Side-chain replacements in a nanobody against the toxin RelE

The target is the addiction module toxin RelE from the DPANN group, possibly a single domain of it: MKFNVIWSPKSDKQMMRLDKTIRKRIYEKVESIRNNPYNFTKRLFGMELYSLRAGDYRVIMNIRRNVMTIFIVKVGHRKEVYERLEK

The starting binder is a nanobody, numbered sequentially along its chain and not by an antibody scheme: AVQLQASGGGFVQPGGSLRLSCAASGFTSSSVILGWFRQAPGKEREFVSAIKWSSGKTYYADSVKGRFTISRDNSKNTVYLQMNSLRAEDTATYYCAAIVFDDGDSDTLPIYWGQGTQVTVSS

The two are predicted to dock like this:
Amino acid sequence: MKFNVIWSPKSDKQMMRLDKTIRKRIYEKVESIRNNPYNFTKRLFGMELYSLRAGDYRVIMNIRRNVMTIFIVKVGHRKEVYERLEK
Amino acid sequence: AVQLQASGGGFVQPGGSLRLSCAASGFTSSSVILGWFRQAPGKEREFVSAIKWSSGKTYYADSVKGRFTISRDNSKNTVYLQMNSLRAEDTATYYCAAIVFDDGDSDTLPIYWGQGTQVTVSS
Repeated sequence: MKFNVIWSPKSDKQMMRLDKTIRKRIYEKVESIRNNPYNFTKRLFGMELYSLRAGDYRVIMNIRRNVMTIFIVKVGHRKEVYERLEK
Repeated sequence: AVQLQASGGGFVQPGGSLRLSCAASGFTSSSVILGWFRQAPGKEREFVSAIKWSSGKTYYADSVKGRFTISRDNSKNTVYLQMNSLRAEDTATYYCAAIVFDDGDSDTLPIYWGQGTQVTVSS
């Protein structure tokens, strides 16, 4: 079973700011995990979010198994992407 | 409060068409995605289609690509699902939903559900 992927407006903007090569790699990585997103992501402690590693970048997502959908929340460099998550 | 009112369901023969409507209110357009999910008896609710309100970018489940078209009317705060070439497996209760991405900094991703509208495709 393959999860649908929906990119938030914020994550779209973040992807467009990235170098084209990095953006392509991230899209390919997200596509590659759609059948087993839980196995290839790490749940963020104390949160309902998951992190996918793509080199030095991270893709933060909400995974909803009950509707087979991944919602991409934000994308960023590993040193910055976790800022302002959960108040 | 987010409010969603779905309509347009009905009874149709295979190969027929229906147009669903969802009137939506109670949110800002900049961080919302409006869409349709469906649930057949005894099955999990599944994604059908969505549209980003601000940009108009659309998404479709593989099972409906080429047959269903999602669109919006910003002046009426309404989303439409044009369903063509309907098949028996499209029979389900269709739910309009709003996915709200609060500022992008929250781990909460609320999904607001409308009341379902029944679509029945049968000979």

Nothing here is measured by experiment; all structures and binding effects are computational predictions.

The first candidate changes L to V at position 109, in the binder's CDR3 loop. If this replacement is made, binding is likely to be comparable to that of the reference, the best design so far, which for now is the starting sequence. Valine, like leucine, rests against target N62 and F71 and keeps the backbone hydrogen bond to target R64, so the shorter hydrophobic side chain seems sufficient. Only improvements are carried forward, and L109 stays.

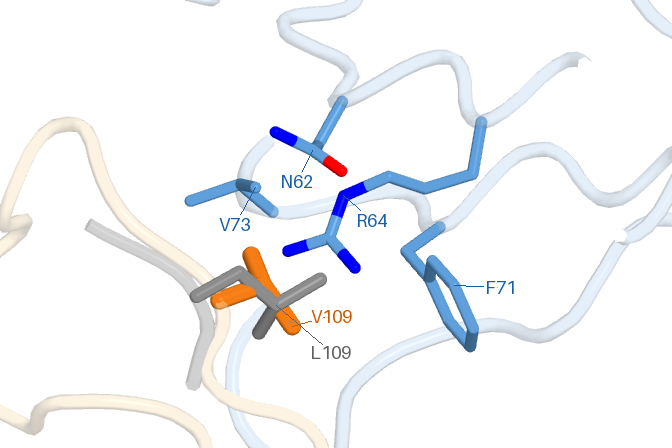
L to V at position 109, with the old side chain gray, the new one orange, and target N62, R64, F71 and V73 blue. In every panel, a dashed line is a polar contact in that particular model; the text counts only contacts that most of the models share.

Next come D to F at position 107 and T to K at position 108, both in CDR3. As modelled, they render the binder no more or less sticky toward the target. Aspartate lies against target M47 and L49 and hydrogen-bonds to the backbone of target E48, whereas phenylalanine meets the target's hydrophobic L49, V73 and L85. Binder K108 adds a backbone hydrogen bond to target R64. The gains and losses may cancel.

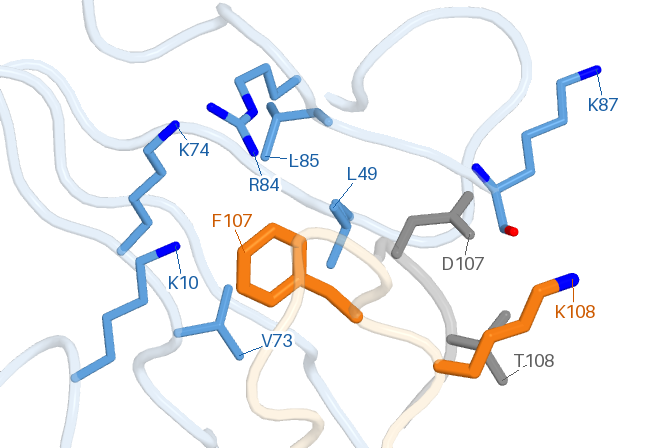
D to F at position 107 and T to K at position 108, with target L49, V73 and L85.

Changing I to V at position 33, in CDR1, is expected to leave affinity intact. Isoleucine only grazes target I6 and W7. Valine settles against I6, a small hydrophobic adjustment that seems to matter little.

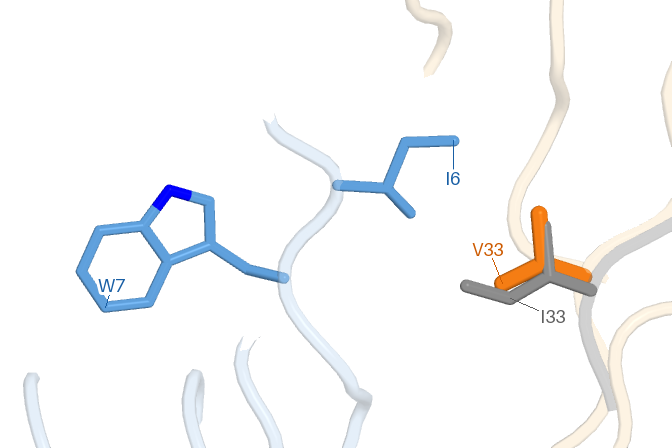
I to V at position 33, beside target I6 and W7.

A candidate with D to S at position 105 and D to N at position 107 is predicted to perform on par with the reference. Binder D105 has a salt bridge to target K10, contact with target R84 and a backbone hydrogen bond to target E86; serine keeps only faint contact. Asparagine loses the bond to target E48 but reaches target E86 and K87. Neither CDR3 charge appears essential.

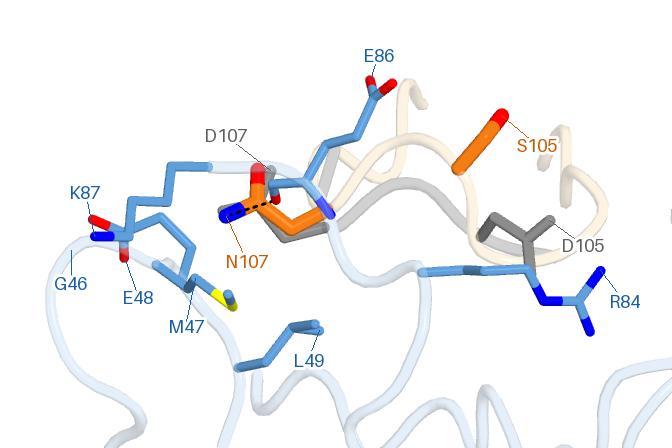
D to S at position 105 and D to N at position 107, with target M47, L49, R84 and E86.

With T to R at position 108, predicted binding probably persists unchanged. Neither residue makes lasting contact with the target, so the added charge has no evident partner.

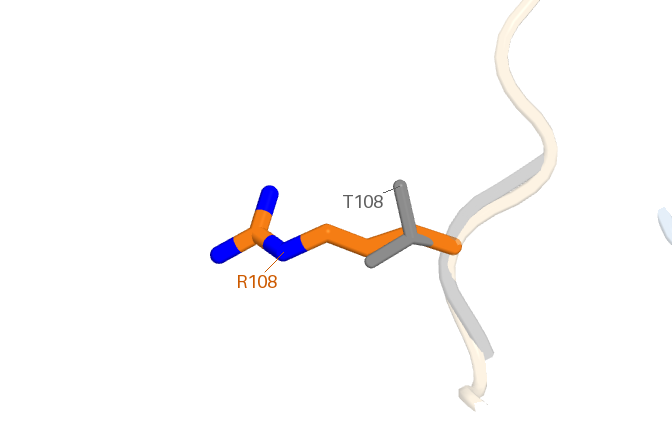
T to R at position 108, with no target residue near enough to draw.

Replacing D with H at position 105 and D with R at position 107 appears to have no effect on computed binding. Histidine gives up the contacts of binder D105, while arginine lies along target M47 and E86 and makes a backbone hydrogen bond with target E48. This stretch of CDR3 seems to accommodate even a charge reversal.

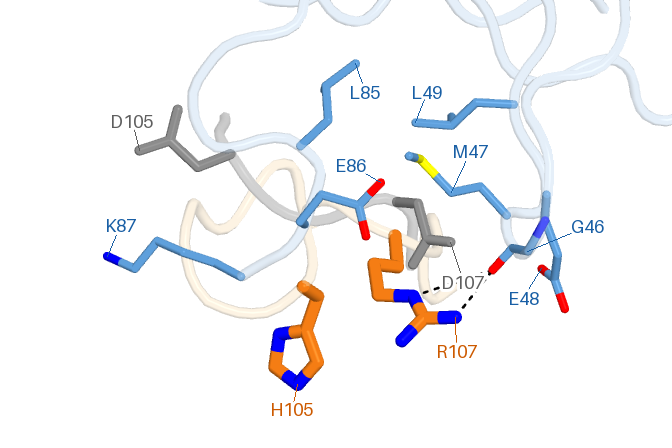
D to H at position 105 and D to R at position 107, with target M47, E48 and E86.

If I is changed to Y at position 111, in CDR3, binding is predicted to be poorer. Isoleucine fits against target R64 and F71. The larger aromatic ring may not fit there, but this candidate has no reliable modelled structure, so its contacts cannot confirm that explanation.

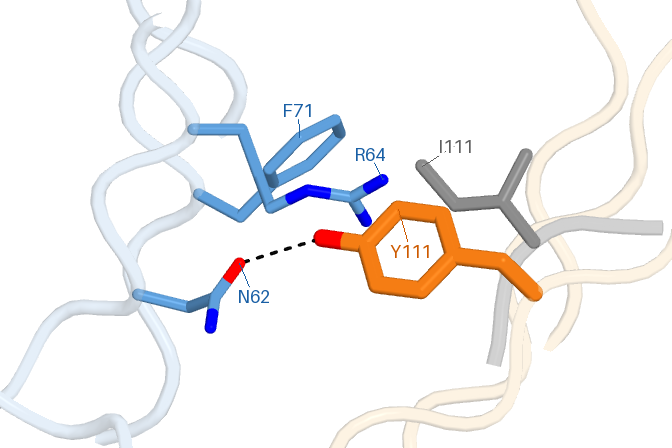
I to Y at position 111, with target N62, R64 and F71.

Together, S to F at position 30 and L to T at position 109 render the modelled binder less sticky toward the target. Position 30, in CDR1, only brushes target P9 either way. Threonine keeps the backbone bond to target R64 but loses contact with target N62 and F71, and binder D105 loses its backbone bond to target E86. A polar hydroxyl may suit the F71 ring poorly, although neither replacement is tested alone.

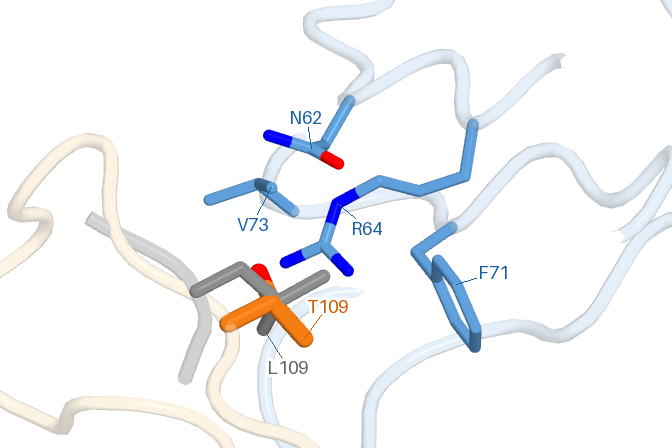
L to T at position 109, with target N62, R64 and F71.

Changing K to L at position 52, in CDR2, is expected to raise affinity. Lysine hydrogen-bonds to the backbone of target W7 and forms a salt bridge with target D12. Leucine instead leans on target P9, and binder K57 takes over the bridge to D12. The benefit plausibly comes from gaining a nonpolar contact while the target's negative charge stays paired. This candidate becomes the reference.

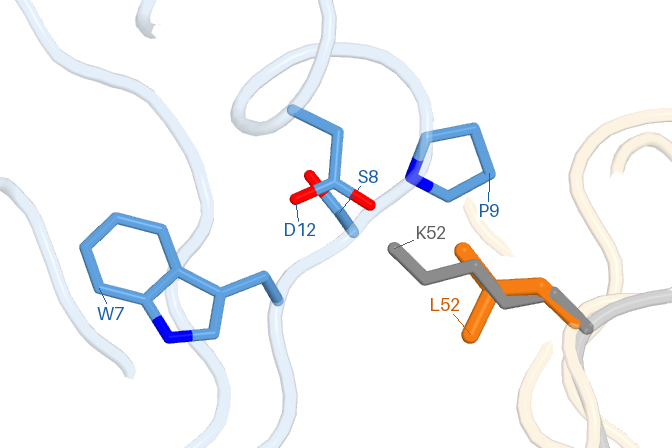
K to L at position 52, with target W7, S8, P9 and D12.

The candidate with D to P at position 103 and S to T at position 106 is computed to perform on par with the new reference. Proline loses a glancing contact with target K10, and threonine only skims target L49 and E86. Both CDR3 positions seem too peripheral to matter much.

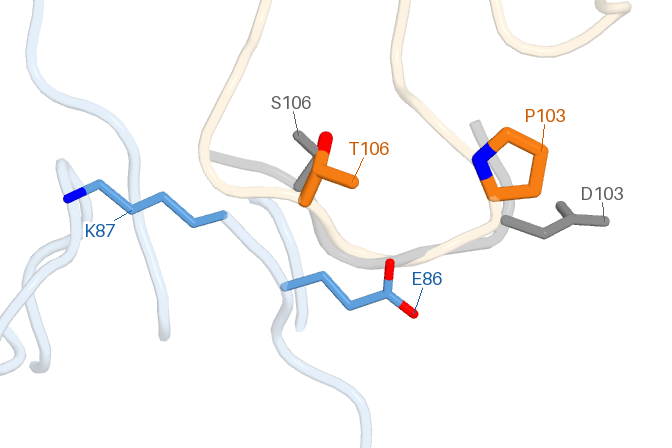
D to P at position 103 and S to T at position 106, with target E86 and K87.

With L to T at position 52 and L to V at position 109, predicted binding improves greatly. The contacts do not explain why: threonine only grazes target P9, valine retains leucine's partners, and binder W113 loses contact with target V67. Since valine alone made no clear difference earlier, the gain may come from threonine or from the combination. Both replacements enter the reference.

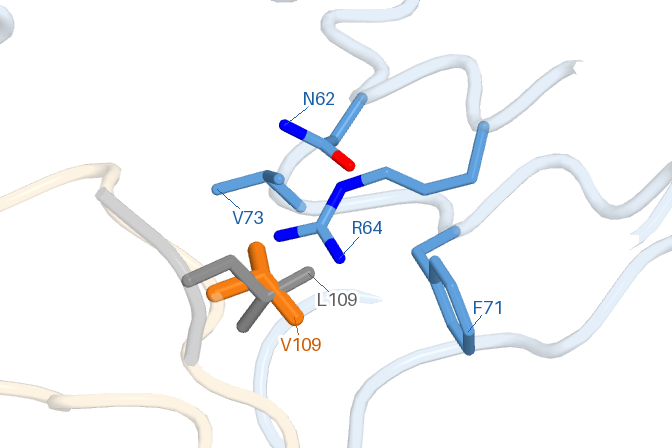
L to V at position 109, with target N62, R64, F71 and V73.

Replacing Y with D at position 59 and S with D at position 106 appears to impair modelled binding. Binder Y59, in CDR2, covers target I6 and hydrogen-bonds to the backbone of target W7; aspartate keeps only the I6 contact. Binder I33 also parts from target I6, and binder D105 loses a salt bridge to target R84. Position 106 has no stable contact before or after, so losing the tyrosine is the likelier cause, though it is not isolated.

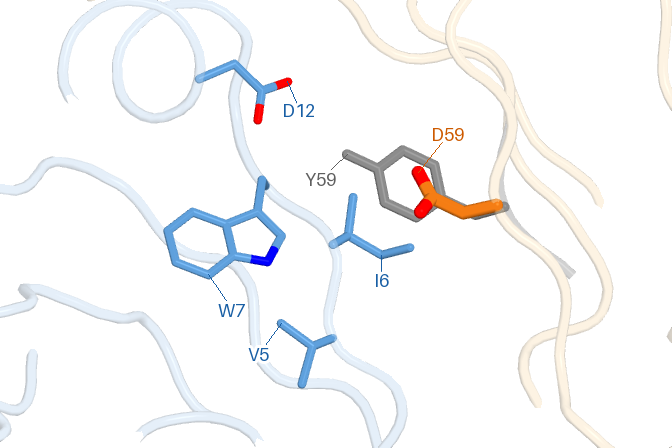
Y to D at position 59, with target V5, I6, W7 and D12.

If K is changed to R at position 57 and D to N at position 107, binding is expected to be comparable. Arginine, in CDR2, preserves the salt bridge with target D12 and also lies against target W7. Binder D107, which in this reference touches target L49, V73 and L85, gives way to an asparagine touching target M47 and L49. The contacts shift without evident gain.

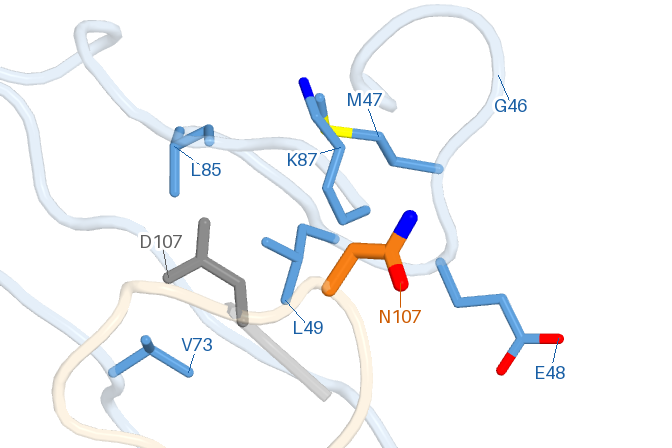
D to N at position 107, with target M47, L49, V73 and L85.

On its own, K to R at position 57 renders the binder no more or less sticky in the prediction. Arginine again pairs with target D12 and reaches target W7. Either positive side chain seems to serve, and lysine stays.

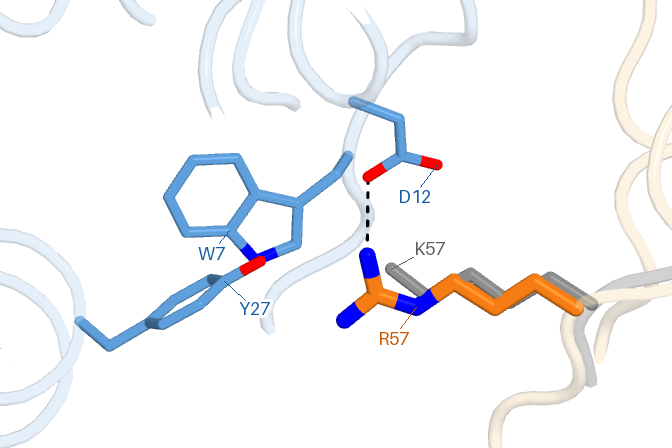
K to R at position 57, with target W7, D12 and Y27.

Changing S to A at position 54 and D to G at position 107 is expected to leave affinity intact. Alanine, in CDR2, loses a faint contact with target P9, and glycine only brushes target L49, N62 and V73. Removing the side chain at 107 at no apparent cost suggests that its contacts contribute little.

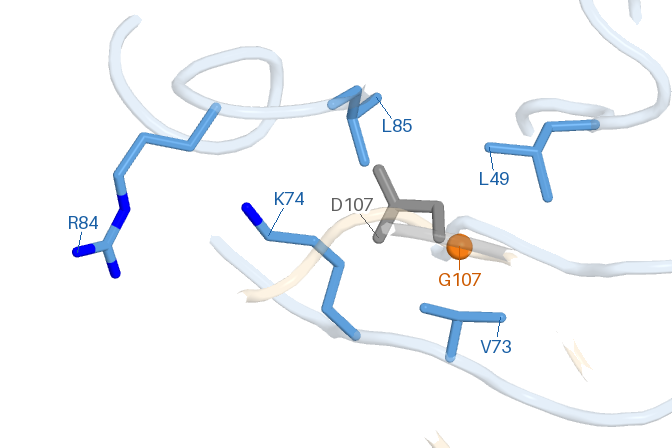
D to G at position 107, with target L49, V73 and L85.

A candidate with I to V at position 33 and P to T at position 110 is predicted to perform better than the reference. Valine keeps the contact with target I6, and threonine, like proline, only grazes target R64. Binder D107 gains contact with target K74. Removing the rigid proline may let CDR3 settle differently, which would fit the earlier neutral result for valine alone, but threonine is not tested separately. Both replacements are carried forward.

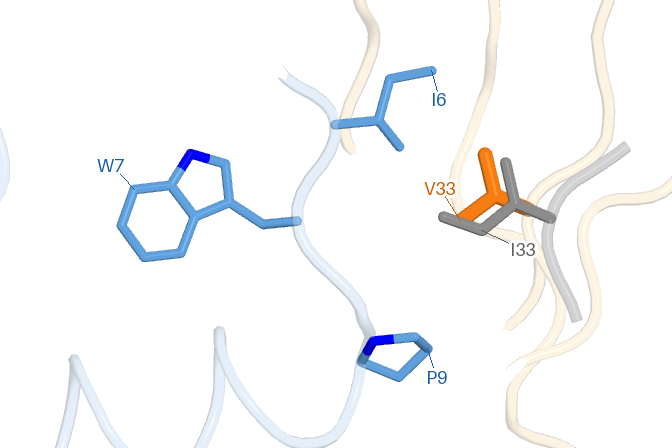
I to V at position 33, with target I6, W7 and P9.

With S to T at position 31, in CDR1, computed binding probably persists unchanged. Both residues merely skim target P9. Binder T52 gains firmer contact with that proline, apparently without benefit.

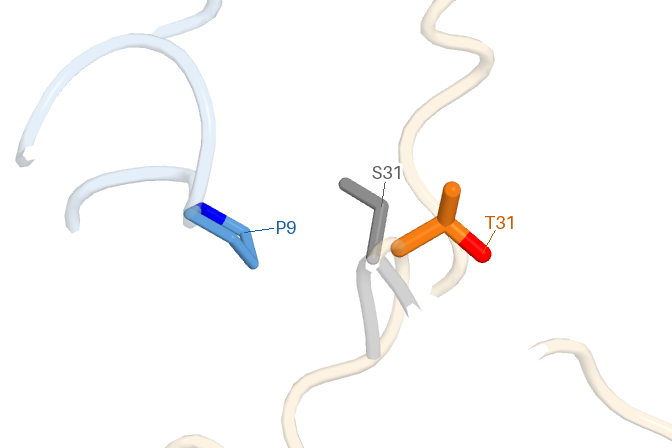
S to T at position 31, beside target P9.

Replacing D with T at position 107 and I with R at position 111 appears to impair predicted binding. Threonine gives up the salt bridge that binder D107 now makes with target K74. Arginine still touches target R64 and F71, but brings its positive charge close to that of R64, and binder V109 loses its backbone bond to the same residue. Given the earlier tolerance at 107, repulsion at 111 is the more plausible cause, though the lost bridge may contribute.

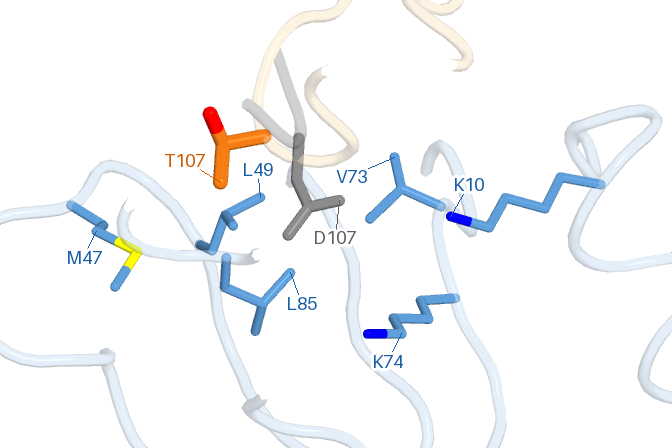
D to T at position 107, with target L49, V73, K74 and L85.

The best design overall carries I to V at position 33, K to T at position 52, L to V at position 109 and P to T at position 110. It is predicted to bind far better than the starting nanobody, and its interface is modelled with confidence.

Its sequence is: AVQLQASGGGFVQPGGSLRLSCAASGFTSSSVVLGWFRQAPGKEREFVSAITWSSGKTYYADSVKGRFTISRDNSKNTVYLQMNSLRAEDTATYYCAAIVFDDGDSDTVTIYWGQGTQVTVSS

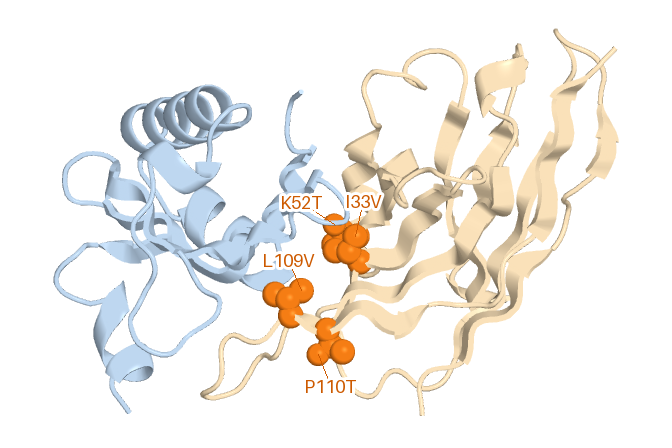
The whole final complex, with the target pale blue, the binder pale orange, and side chains that differ from the start as orange spheres.

The predictions favor a binder that covers the target's hydrophobic strand residues. Binder I99, F101, V109 and I111 gather around target F71, with the backbone at 109 bonded to target R64. Binder V33, F47 and Y59 cover target I6, with Y59 bonded to the backbone of target W7, and the binder's framework residues F37, R45 and W113 meet target V67 in a loop. The framework positions, 99 and 101 are never varied, so their importance is inferred from contacts alone.

The favored side chains are aliphatic at 33, 109 and 111, tyrosine at 59, and lysine or arginine at 57 to pair with target D12. At 52, leucine is preferred to lysine, and threonine does best when accompanied by valine at 109. Threonine at 110 is likewise favored together with valine at 33. Positions 103 and 105 to 108 accept varied replacements without predicted gain. The changes to avoid are tyrosine at 111 and, on the less certain evidence of paired replacements, a positive charge at 111 beside target R64, a polar side chain at 109 beside target F71, and aspartate at 59.